# Editing a minibinder against a single-stranded DNA-binding protein

The target was a single-stranded DNA-binding protein from the Terrabacteria group.

Target sequence: MAVRGLNKVFLIGNLGADPEMRYTPSGRAVTTFRLAVSRTWKDPNTGEQQQDTQWFRVVAWAQLAEICNRYLSRGRQVFVEGRLQTRSWEGQDGTRRYVTEVVAQDVVLLGAAPAVAEELPAIDLGVPPEEGLEEEEELPF

Starting minibinder: SLEEALRLLREFRRDVREGKPNREGPYGQYILRFSEDDLPITLTGAANKFRSDSPEALERILRRLDRAIEEVRELIEAQQ

The predicted pose of the binder on its target:
Amino acid sequence: MAVRGLNKVFLIGNLGADPEMRYTPSGRAVTTFRLAVSRTWKDPNTGEQQQDTQWFRVVAWAQLAEICNRYLSRGRQVFVEGRLQTRSWEGQDGTRRYVTEVVAQDVVLLGAAPAVAEELPAIDLGVPPEEGLEEEEELPF
Amino acid sequence: SLEEALRLLREFRRDVREGKPNREGPYGQYILRFSEDDLPITLTGAANKFRSDSPEALERILRRLDRAIEEVRELIEAQQ
């Protein structure tokens, strides 16, 4: 039948602030956070280190949302696997607004761990209903 | 092409596996980017210097990358 597409995002970066968790009217958990991914290079003219930072808005649903809210905090380094999703809506002035987010399928905690043996559980959340229309009707969070 | 996407993804996996936190080059943190308008595939990878106190964390990351590599291979076979 139709060939299934592949939309994959892999990030390693640090949280810019504590994650924010909400519940939809149906009771589904959603957690969002911003992930900073910096790049560094040596300026070929001066030999000095340069740095640039890109920000990604990450959205986690259901069980992964609860895990992220429990274990992540500002400054933590994580690996995120997910997919890009662009949402649009009409703003108050009638203009079309867009937001691009990474919908997380797996989050792995990196860097200094709070406990010797604890790791973030691997969860694959490619199931469509948790990404459904109900969440799009609330806010473009 | 999908073969290019596969090559880039394998290179990203290699870089993660070898733990090259000081990988040199103009933009060493952007290891993977692939998108073509006529293909049903978008790959994006962006990685800071990587720190991990846990070998289990690295293994989990590599398994996710291996799964993605297999998915691209399946797409290549499906187009033949």

All structures and changes in binding described here were computational predictions, not laboratory measurements.

## 1. Ser52 to Tyr

The variant changing binder Ser52 to Tyr seemed, by prediction, to bind less strongly than the starting design, which remained the incumbent. The loop serine had only grazed target Gly111. With tyrosine, no reliable complex emerged, so poor accommodation of the large ring was only a possible explanation.

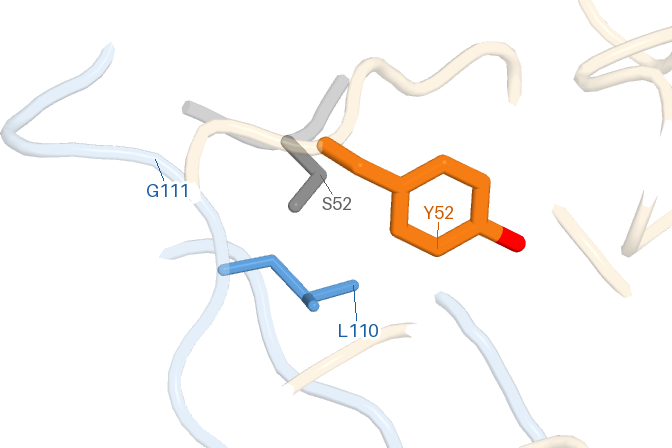
Ser52 to Tyr near target Leu110 and Gly111, with the old side chain gray, the new one orange and target residues blue. Only one of the repeated predictions is pictured each time, with dashes for its possible hydrogen bonds; the text counts only contacts that most of the models share.

## 2. Asn48 to Ser

Next came Asn48 to Ser. Verdict: a predicted gain, and a new incumbent. This binder loop residue kept its backbone pairing with target Ile12. Asparagine had also touched target Val37 and hydrogen-bonded to Asn14 and the backbone of Ala36 and Ser38. Serine instead bonded to the backbone of Ile12 and Ser38, suggesting that a short hydroxyl side chain bridged these target strands more comfortably.

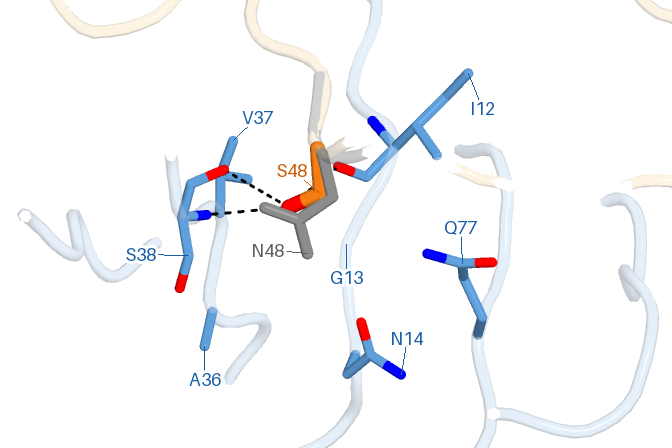
Asn48 to Ser among target Ile12, Asn14, Ala36, Val37 and Ser38.

## 3. Lys49 to Glu and Ile61 to Phe

With Lys49 to Glu and Ile61 to Phe, predicted binding deteriorated sharply, and both edits were dropped. The binder's loop lysine had bonded through its backbone to target Gln77, while the isoleucine, in the second helix, had rested against target Phe79 and Val108. The variant could not be placed with confidence, and the charge reversal could not be separated from the added bulk.

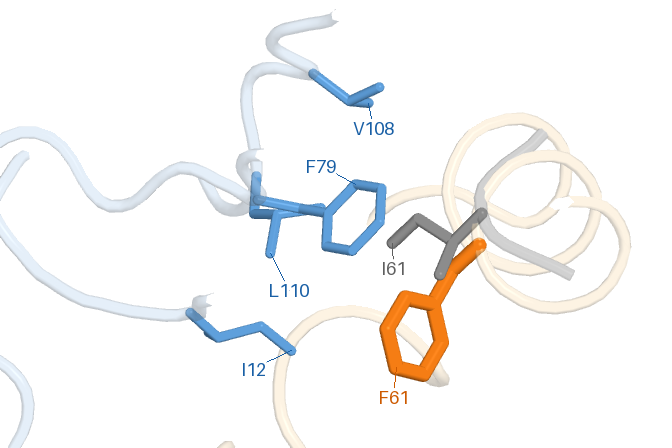
Ile61 to Phe beside target Ile12, Phe79, Val108 and Leu110.

## 4. Tyr27 to Trp and Leu39 to Glu

The variant with Tyr27 to Trp and Leu39 to Glu was predicted to bind about as strongly as the incumbent, which stayed. Neither aromatic residue at binder position 27 engaged the target consistently. Glu39 brushed target Arg4 and Gly5, which leucine had not, but formed no salt bridge. Both loop positions appeared peripheral.

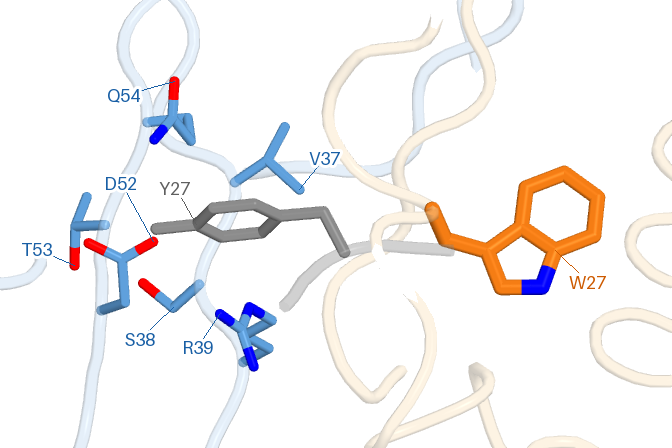
Tyr27 to Trp near target Val37, Ser38, Arg39 and Gln54.

## 5. Gly25 to Ala

Gly25 to Ala followed. Verdict: neutral for predicted binding, and not retained. This binder loop position had no persistent target contact with either residue, so the added methyl group had nothing to lean on. Small contact changes elsewhere brought no net benefit.

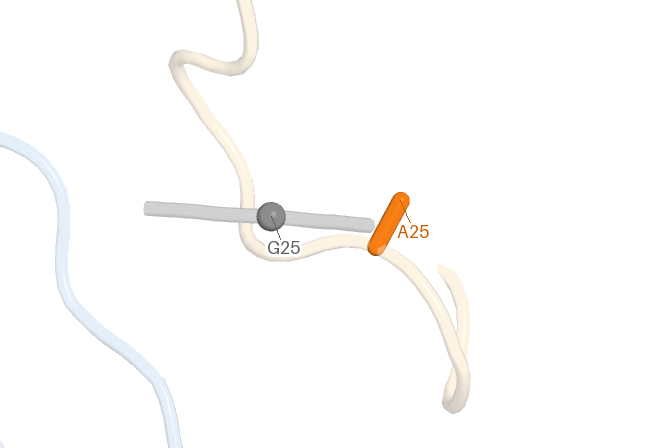
Gly25 to Ala, with the old binder laid onto the new pose and no target residue close enough to draw.

## 6. Pro26 to Lys

For Pro26 to Lys, modelled binding persisted essentially unchanged, and the incumbent stood. The binder's loop proline had made no lasting contact, and lysine merely skimmed target Arg39. A positive side chain had little to offer an arginine, though any repulsion was apparently too weak to matter.

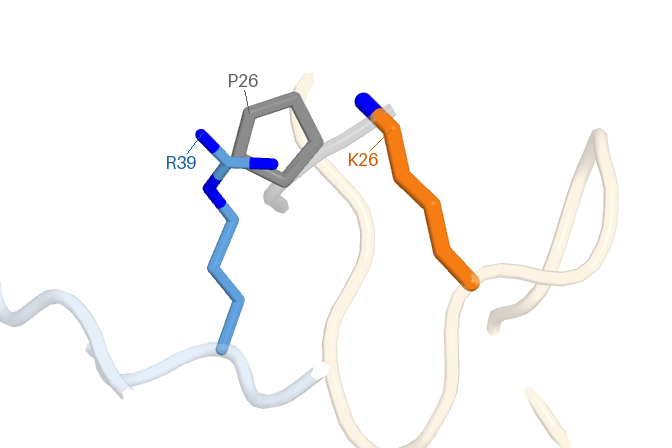
Pro26 to Lys near target Arg39, with the old binder laid onto the new pose.

## 7. Asn22 to Asp and Arg64 to His

The variant with Asn22 to Asp and Arg64 to His was predicted to bind more strongly and became the incumbent. In the binder's second helix, arginine had formed salt bridges with target Glu81 and Asp106. Histidine gave these up but still lay against both residues and Phe79, and hydrogen-bonded to Asp106. Loop residue Asp22 gained a faint touch on target Thr40, and binder Arg51 paired its backbone with target Gly111. A compact polar ring may have suited this partly aromatic, partly acidic patch, but neither edit was isolated.

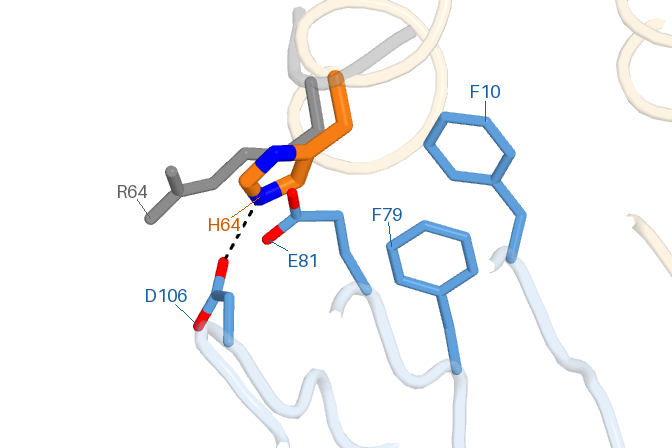
Arg64 to His against target Phe10, Phe79, Glu81 and Asp106.

## 8. Pro26 to Tyr and Gly28 to Asp

This round combined Pro26 to Tyr with Gly28 to Asp. Verdict: a predicted gain, with both carried forward. Neither new loop residue held a target contact, and glycine's slight touch on target Arg39 disappeared. Nearby, binder Gln29 gained a hydrogen bond to the backbone of target Thr40, and binder Pro40 reached target Val3. Replacing proline and glycine might have reshaped the loop, but direct contacts did not explain the result.

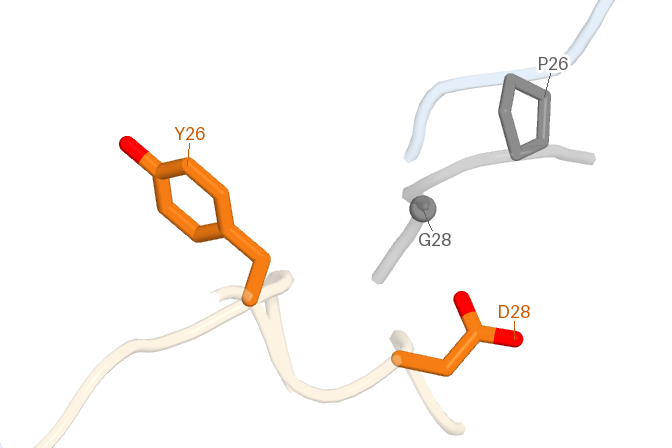
Pro26 to Tyr and Gly28 to Asp, with the old binder laid onto the new pose and no target residue close enough to draw.

## 9. Pro40 to Ser

For Pro40 to Ser, predicted binding fell steeply, so proline stayed. Just before the binder's second strand, proline had nestled against target Val3 and Gly5 while pairing its backbone with Leu6. Serine kept only the backbone pairing. The ring probably supplied both nonpolar surface and a rigid entry into the strand, neither of which a small, flexible polar residue could replace.

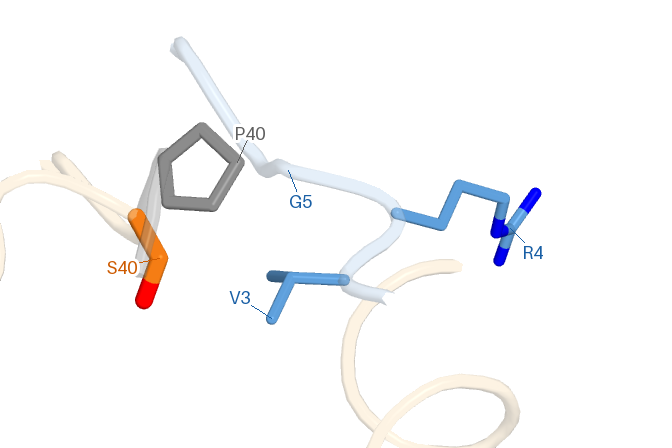
Pro40 to Ser beside target Val3, Arg4 and Gly5.

## 10. Glu24 to Asp and Gly45 to Leu

The variant with Glu24 to Asp and Gly45 to Leu was expected to bind more strongly and took over as incumbent. Binder loop position 24 stayed out of contact. In the second strand, glycine had scarcely reached target Phe10, whereas leucine sat against it, and binder His64 now met that ring too. Better hydrophobic cover of Phe10 was a plausible cause, although leucine was never tested alone.

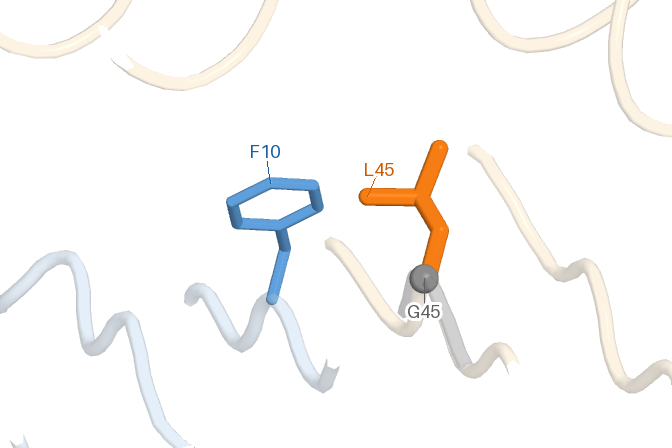
Gly45 to Leu against target Phe10.

## 11. Arg51 to Gln and Asp53 to Gln

Arg51 to Gln was paired with Asp53 to Gln. Verdict: a predicted loss, and both were discarded. In this binder loop, Gln51 lost the backbone pairing with target Gly111 and only brushed Gln77. Gln53 leaned on target Leu110, where aspartate had skimmed Gly111 through Ala113. Binder Gln29 and Ile31 also let go of target Arg39, suggesting a disturbance beyond the edited loop.

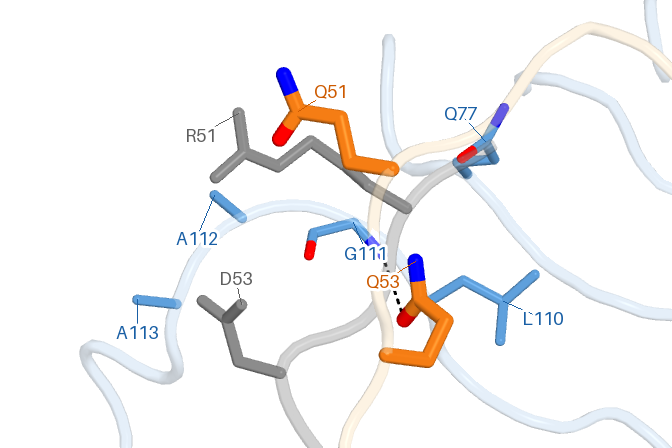
Arg51 to Gln and Asp53 to Gln near target Gln77 and Leu110 through Ala113.

## 12. Thr42 to Tyr and Ile61 to Phe

With Thr42 to Tyr and Ile61 to Phe, modelled binding weakened, and the incumbent held. Binder strand residue 42 kept its backbone bonds to target Leu6 and Lys8. Phe61 reached target Phe10 and Ile12 as well as isoleucine's partner, Phe79. However, the binder shifted, losing hydrogen bonds to target Thr40 and Gln54. Either new ring might have forced that movement.

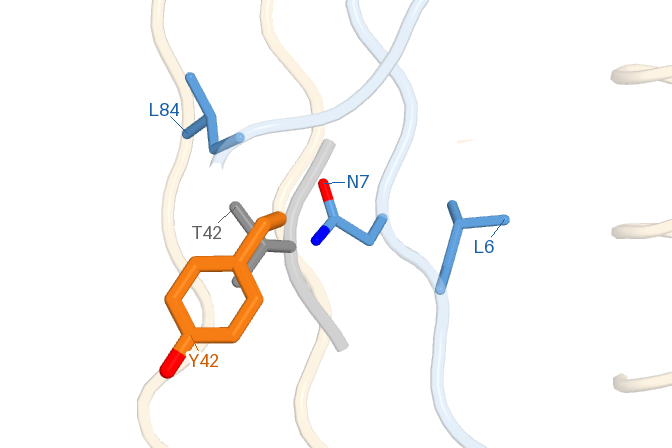
Thr42 to Tyr near target Leu6, Asn7 and Leu84.

## 13. Asp53 to Glu and Glu71 to Asp

The variant with Asp53 to Glu and Glu71 to Asp seemed about equal to the incumbent in predicted binding and was not adopted. Binder loop position 53 remained marginal, near target Gly111. In the second helix, the shorter Asp71 lost glutamate's salt bridge to target Lys8 and most of its contact with Leu6. That salt bridge therefore looked dispensable, unless the other edit compensated.

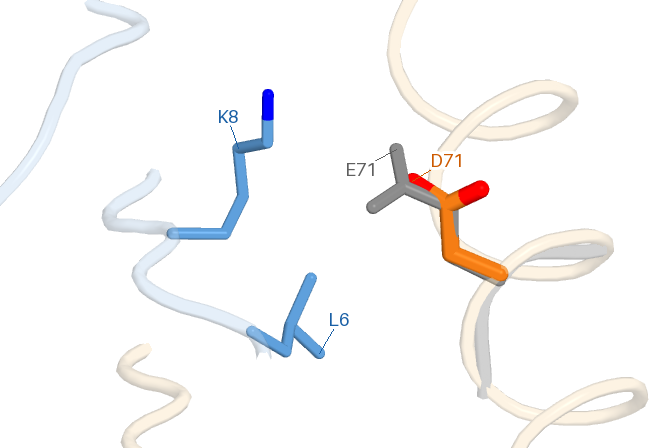
Glu71 to Asp near target Leu6 and Lys8.

## 14. Leu45 to Trp and Ala46 to Leu

Leu45 to Trp and Ala46 to Leu enlarged adjacent residues in the binder's second strand. Verdict: a predicted loss, with neither kept. Tryptophan added target Phe79 to the existing Phe10 contact. Leu46 retained alanine's backbone bonds and its contact with target Phe56, and added Leu11. Yet binder Leu43 parted from target Lys8, and binder Leu65 from Phe10, suggesting that the extra bulk displaced useful neighbors.

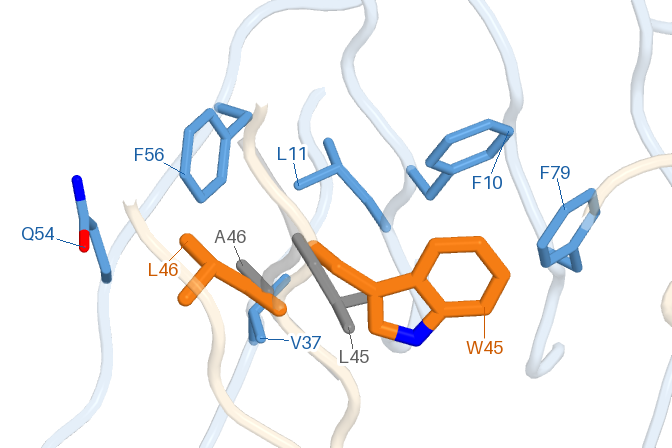
Leu45 to Trp and Ala46 to Leu among target Phe10, Leu11, Phe56 and Phe79.

## 15. Ser48 to Asn

For the reversion Ser48 to Asn, predicted binding deteriorated, and serine stayed. The binder's asparagine kept backbone pairing with target Ile12 and touched Val37, but lacked serine's side-chain bonds to the backbone of Ile12 and Ser38. Together with round 2, this isolated the preference for serine in different backgrounds.

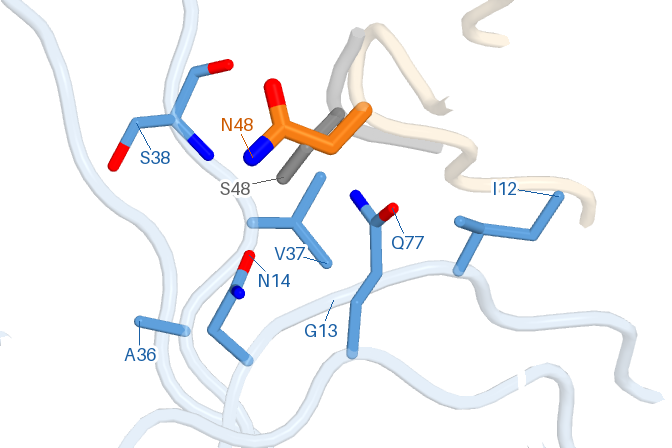
Ser48 to Asn among target Ile12, Asn14, Ala36, Val37 and Ser38.

## 16. Ile31 to Met

The Ile31 to Met variant was computed to bind about as strongly as the incumbent and was set aside. In the binder's first strand, isoleucine had lain against target Arg39, while methionine only grazed Gln54. Binder Leu45 also lost its contact with target Phe10. Neither contact appeared essential by itself, which tempered the explanation for round 10.

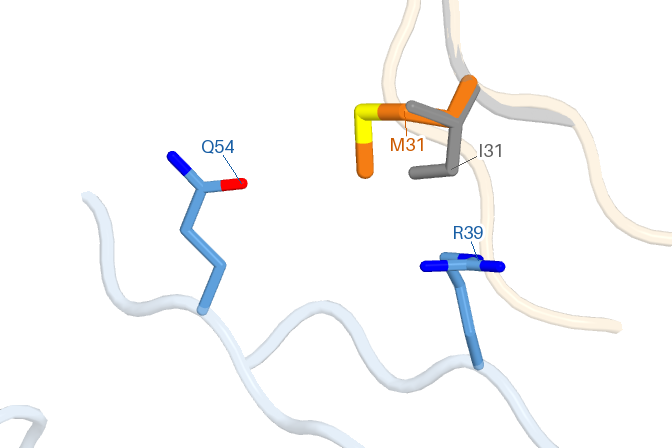
Ile31 to Met near target Arg39 and Gln54.

## 17. Lys49 to Pro and Arg51 to Gly

Lys49 to Pro came with Arg51 to Gly. Verdict: a predicted loss, leaving the incumbent in place. Binder Pro49 preserved the backbone bond to target Gln77, but Gly51 lost the pairing with Gly111. Contacts with target Arg39, Thr40 and Gln54 also disappeared. The resemblance to round 11 suggested that Arg51 helped position this loop, although it was never changed alone.

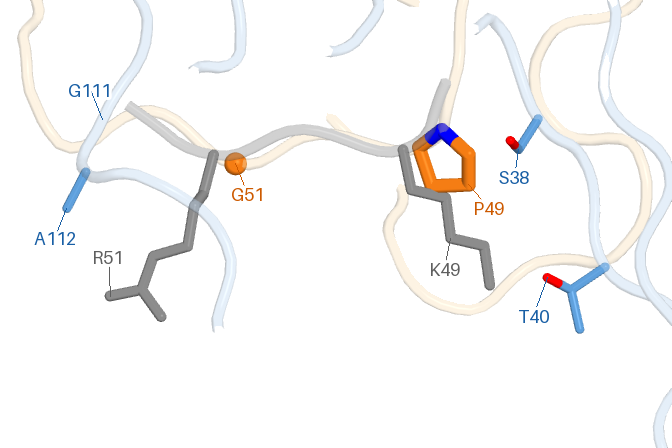
Lys49 to Pro and Arg51 to Gly near target Ser38, Thr40, Gly111 and Ala112.

## 18. Leu43 to Thr and Ile61 to Phe

With Leu43 to Thr and Ile61 to Phe, modelled binding dropped sharply, and both edits were rejected. In the binder's second strand, the shorter, more polar threonine scarcely reached target Lys8, against which leucine had rested. Phe61 added target Ile12 to its Phe79 contact, but binder Arg51 and Arg60 lost bonds to the backbone of target Gly111 and Val107, respectively. A thinner strand contact and crowding by the ring could both have contributed.

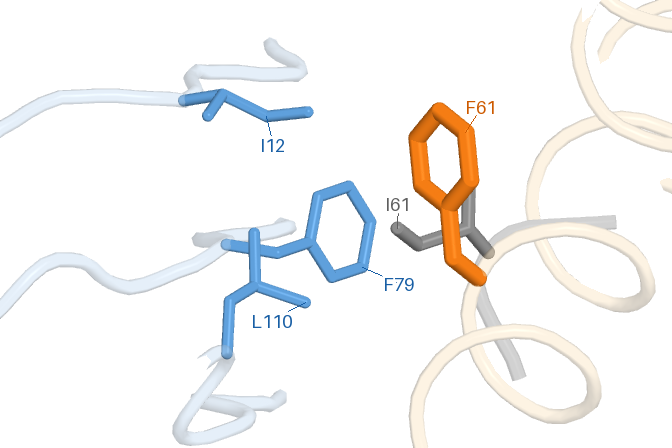
Ile61 to Phe beside target Ile12, Phe79 and Leu110.

## 19. Ser48 to Thr and Leu65 to His

The variant with Ser48 to Thr and Leu65 to His was predicted to bind less strongly than the incumbent and was not kept. Binder Thr48 pressed against target Ile12, Val37 and Ser38, but lost serine's side-chain bond to the Ile12 backbone, which asparagine had also lacked. In the second helix, His65 kept leucine's contact with target Phe10 and added Phe79, placing a polar ring on a hydrophobic patch. Either change could have been costly.

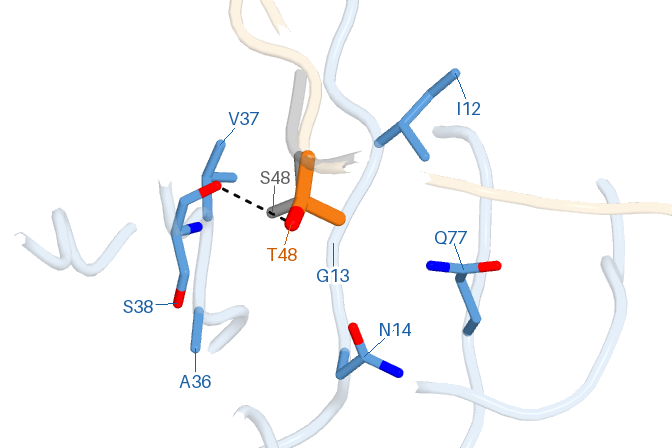
Ser48 to Thr among target Ile12, Val37 and Ser38.

## The resulting design

The best design was the incumbent from round 10, carrying Asn22 to Asp, Glu24 to Asp, Pro26 to Tyr, Gly28 to Asp, Gly45 to Leu, Asn48 to Ser and Arg64 to His. Its interface was confidently modelled, and its predicted binding was far better than that of the starting design.

Final sequence: SLEEALRLLREFRRDVREGKPDRDGYYDQYILRFSEDDLPITLTLAASKFRSDSPEALERILRHLDRAIEEVRELIEAQQ

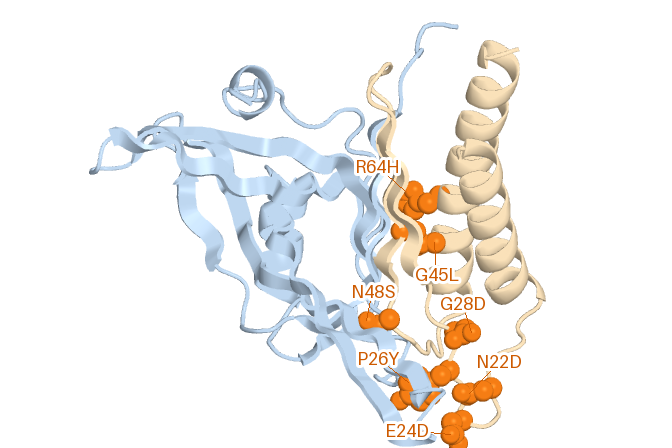
The final complex, with the target pale blue, the binder pale orange and side chains that differ from the start as orange spheres.

## What the predictions favored

The predictions favored a binder strand running alongside the target's, with binder Pro40, Thr42, Thr44, Ala46 and Ser48 pairing their backbones with target Leu6, Lys8, Phe10 and Ile12. The clearest side-chain preferences lay at its ends: a rigid, nonpolar proline at 40, and at 48 a small hydroxyl able to reach the backbone of target Ile12 and Ser38.

Around that strand, medium-sized hydrophobic residues appeared to fit best. Binder Leu9, Leu45 and Leu65, with Ala68, covered target Phe10, while binder Ile61 met Phe79 and Leu43 lay along Lys8. Binder Phe50 rested on target Ile12 and Leu110. At the polar margin, binder Arg60 and His64 engaged target Asp106, and Arg51 paired with the Gly111 backbone.

The predictions argued against serine at binder position 40, asparagine at 48 and tyrosine at 52. Combined edits gave weaker warnings against replacing Arg51, shortening Leu43, making Leu65 polar or enlarging positions 42, 45, 46 and 61 beyond their final size. Phe61 appeared only in losing variants, though never alone. Added contacts repeatedly accompanied weaker predicted binding, so the favored side chains were those that fitted without unsettling their neighbors.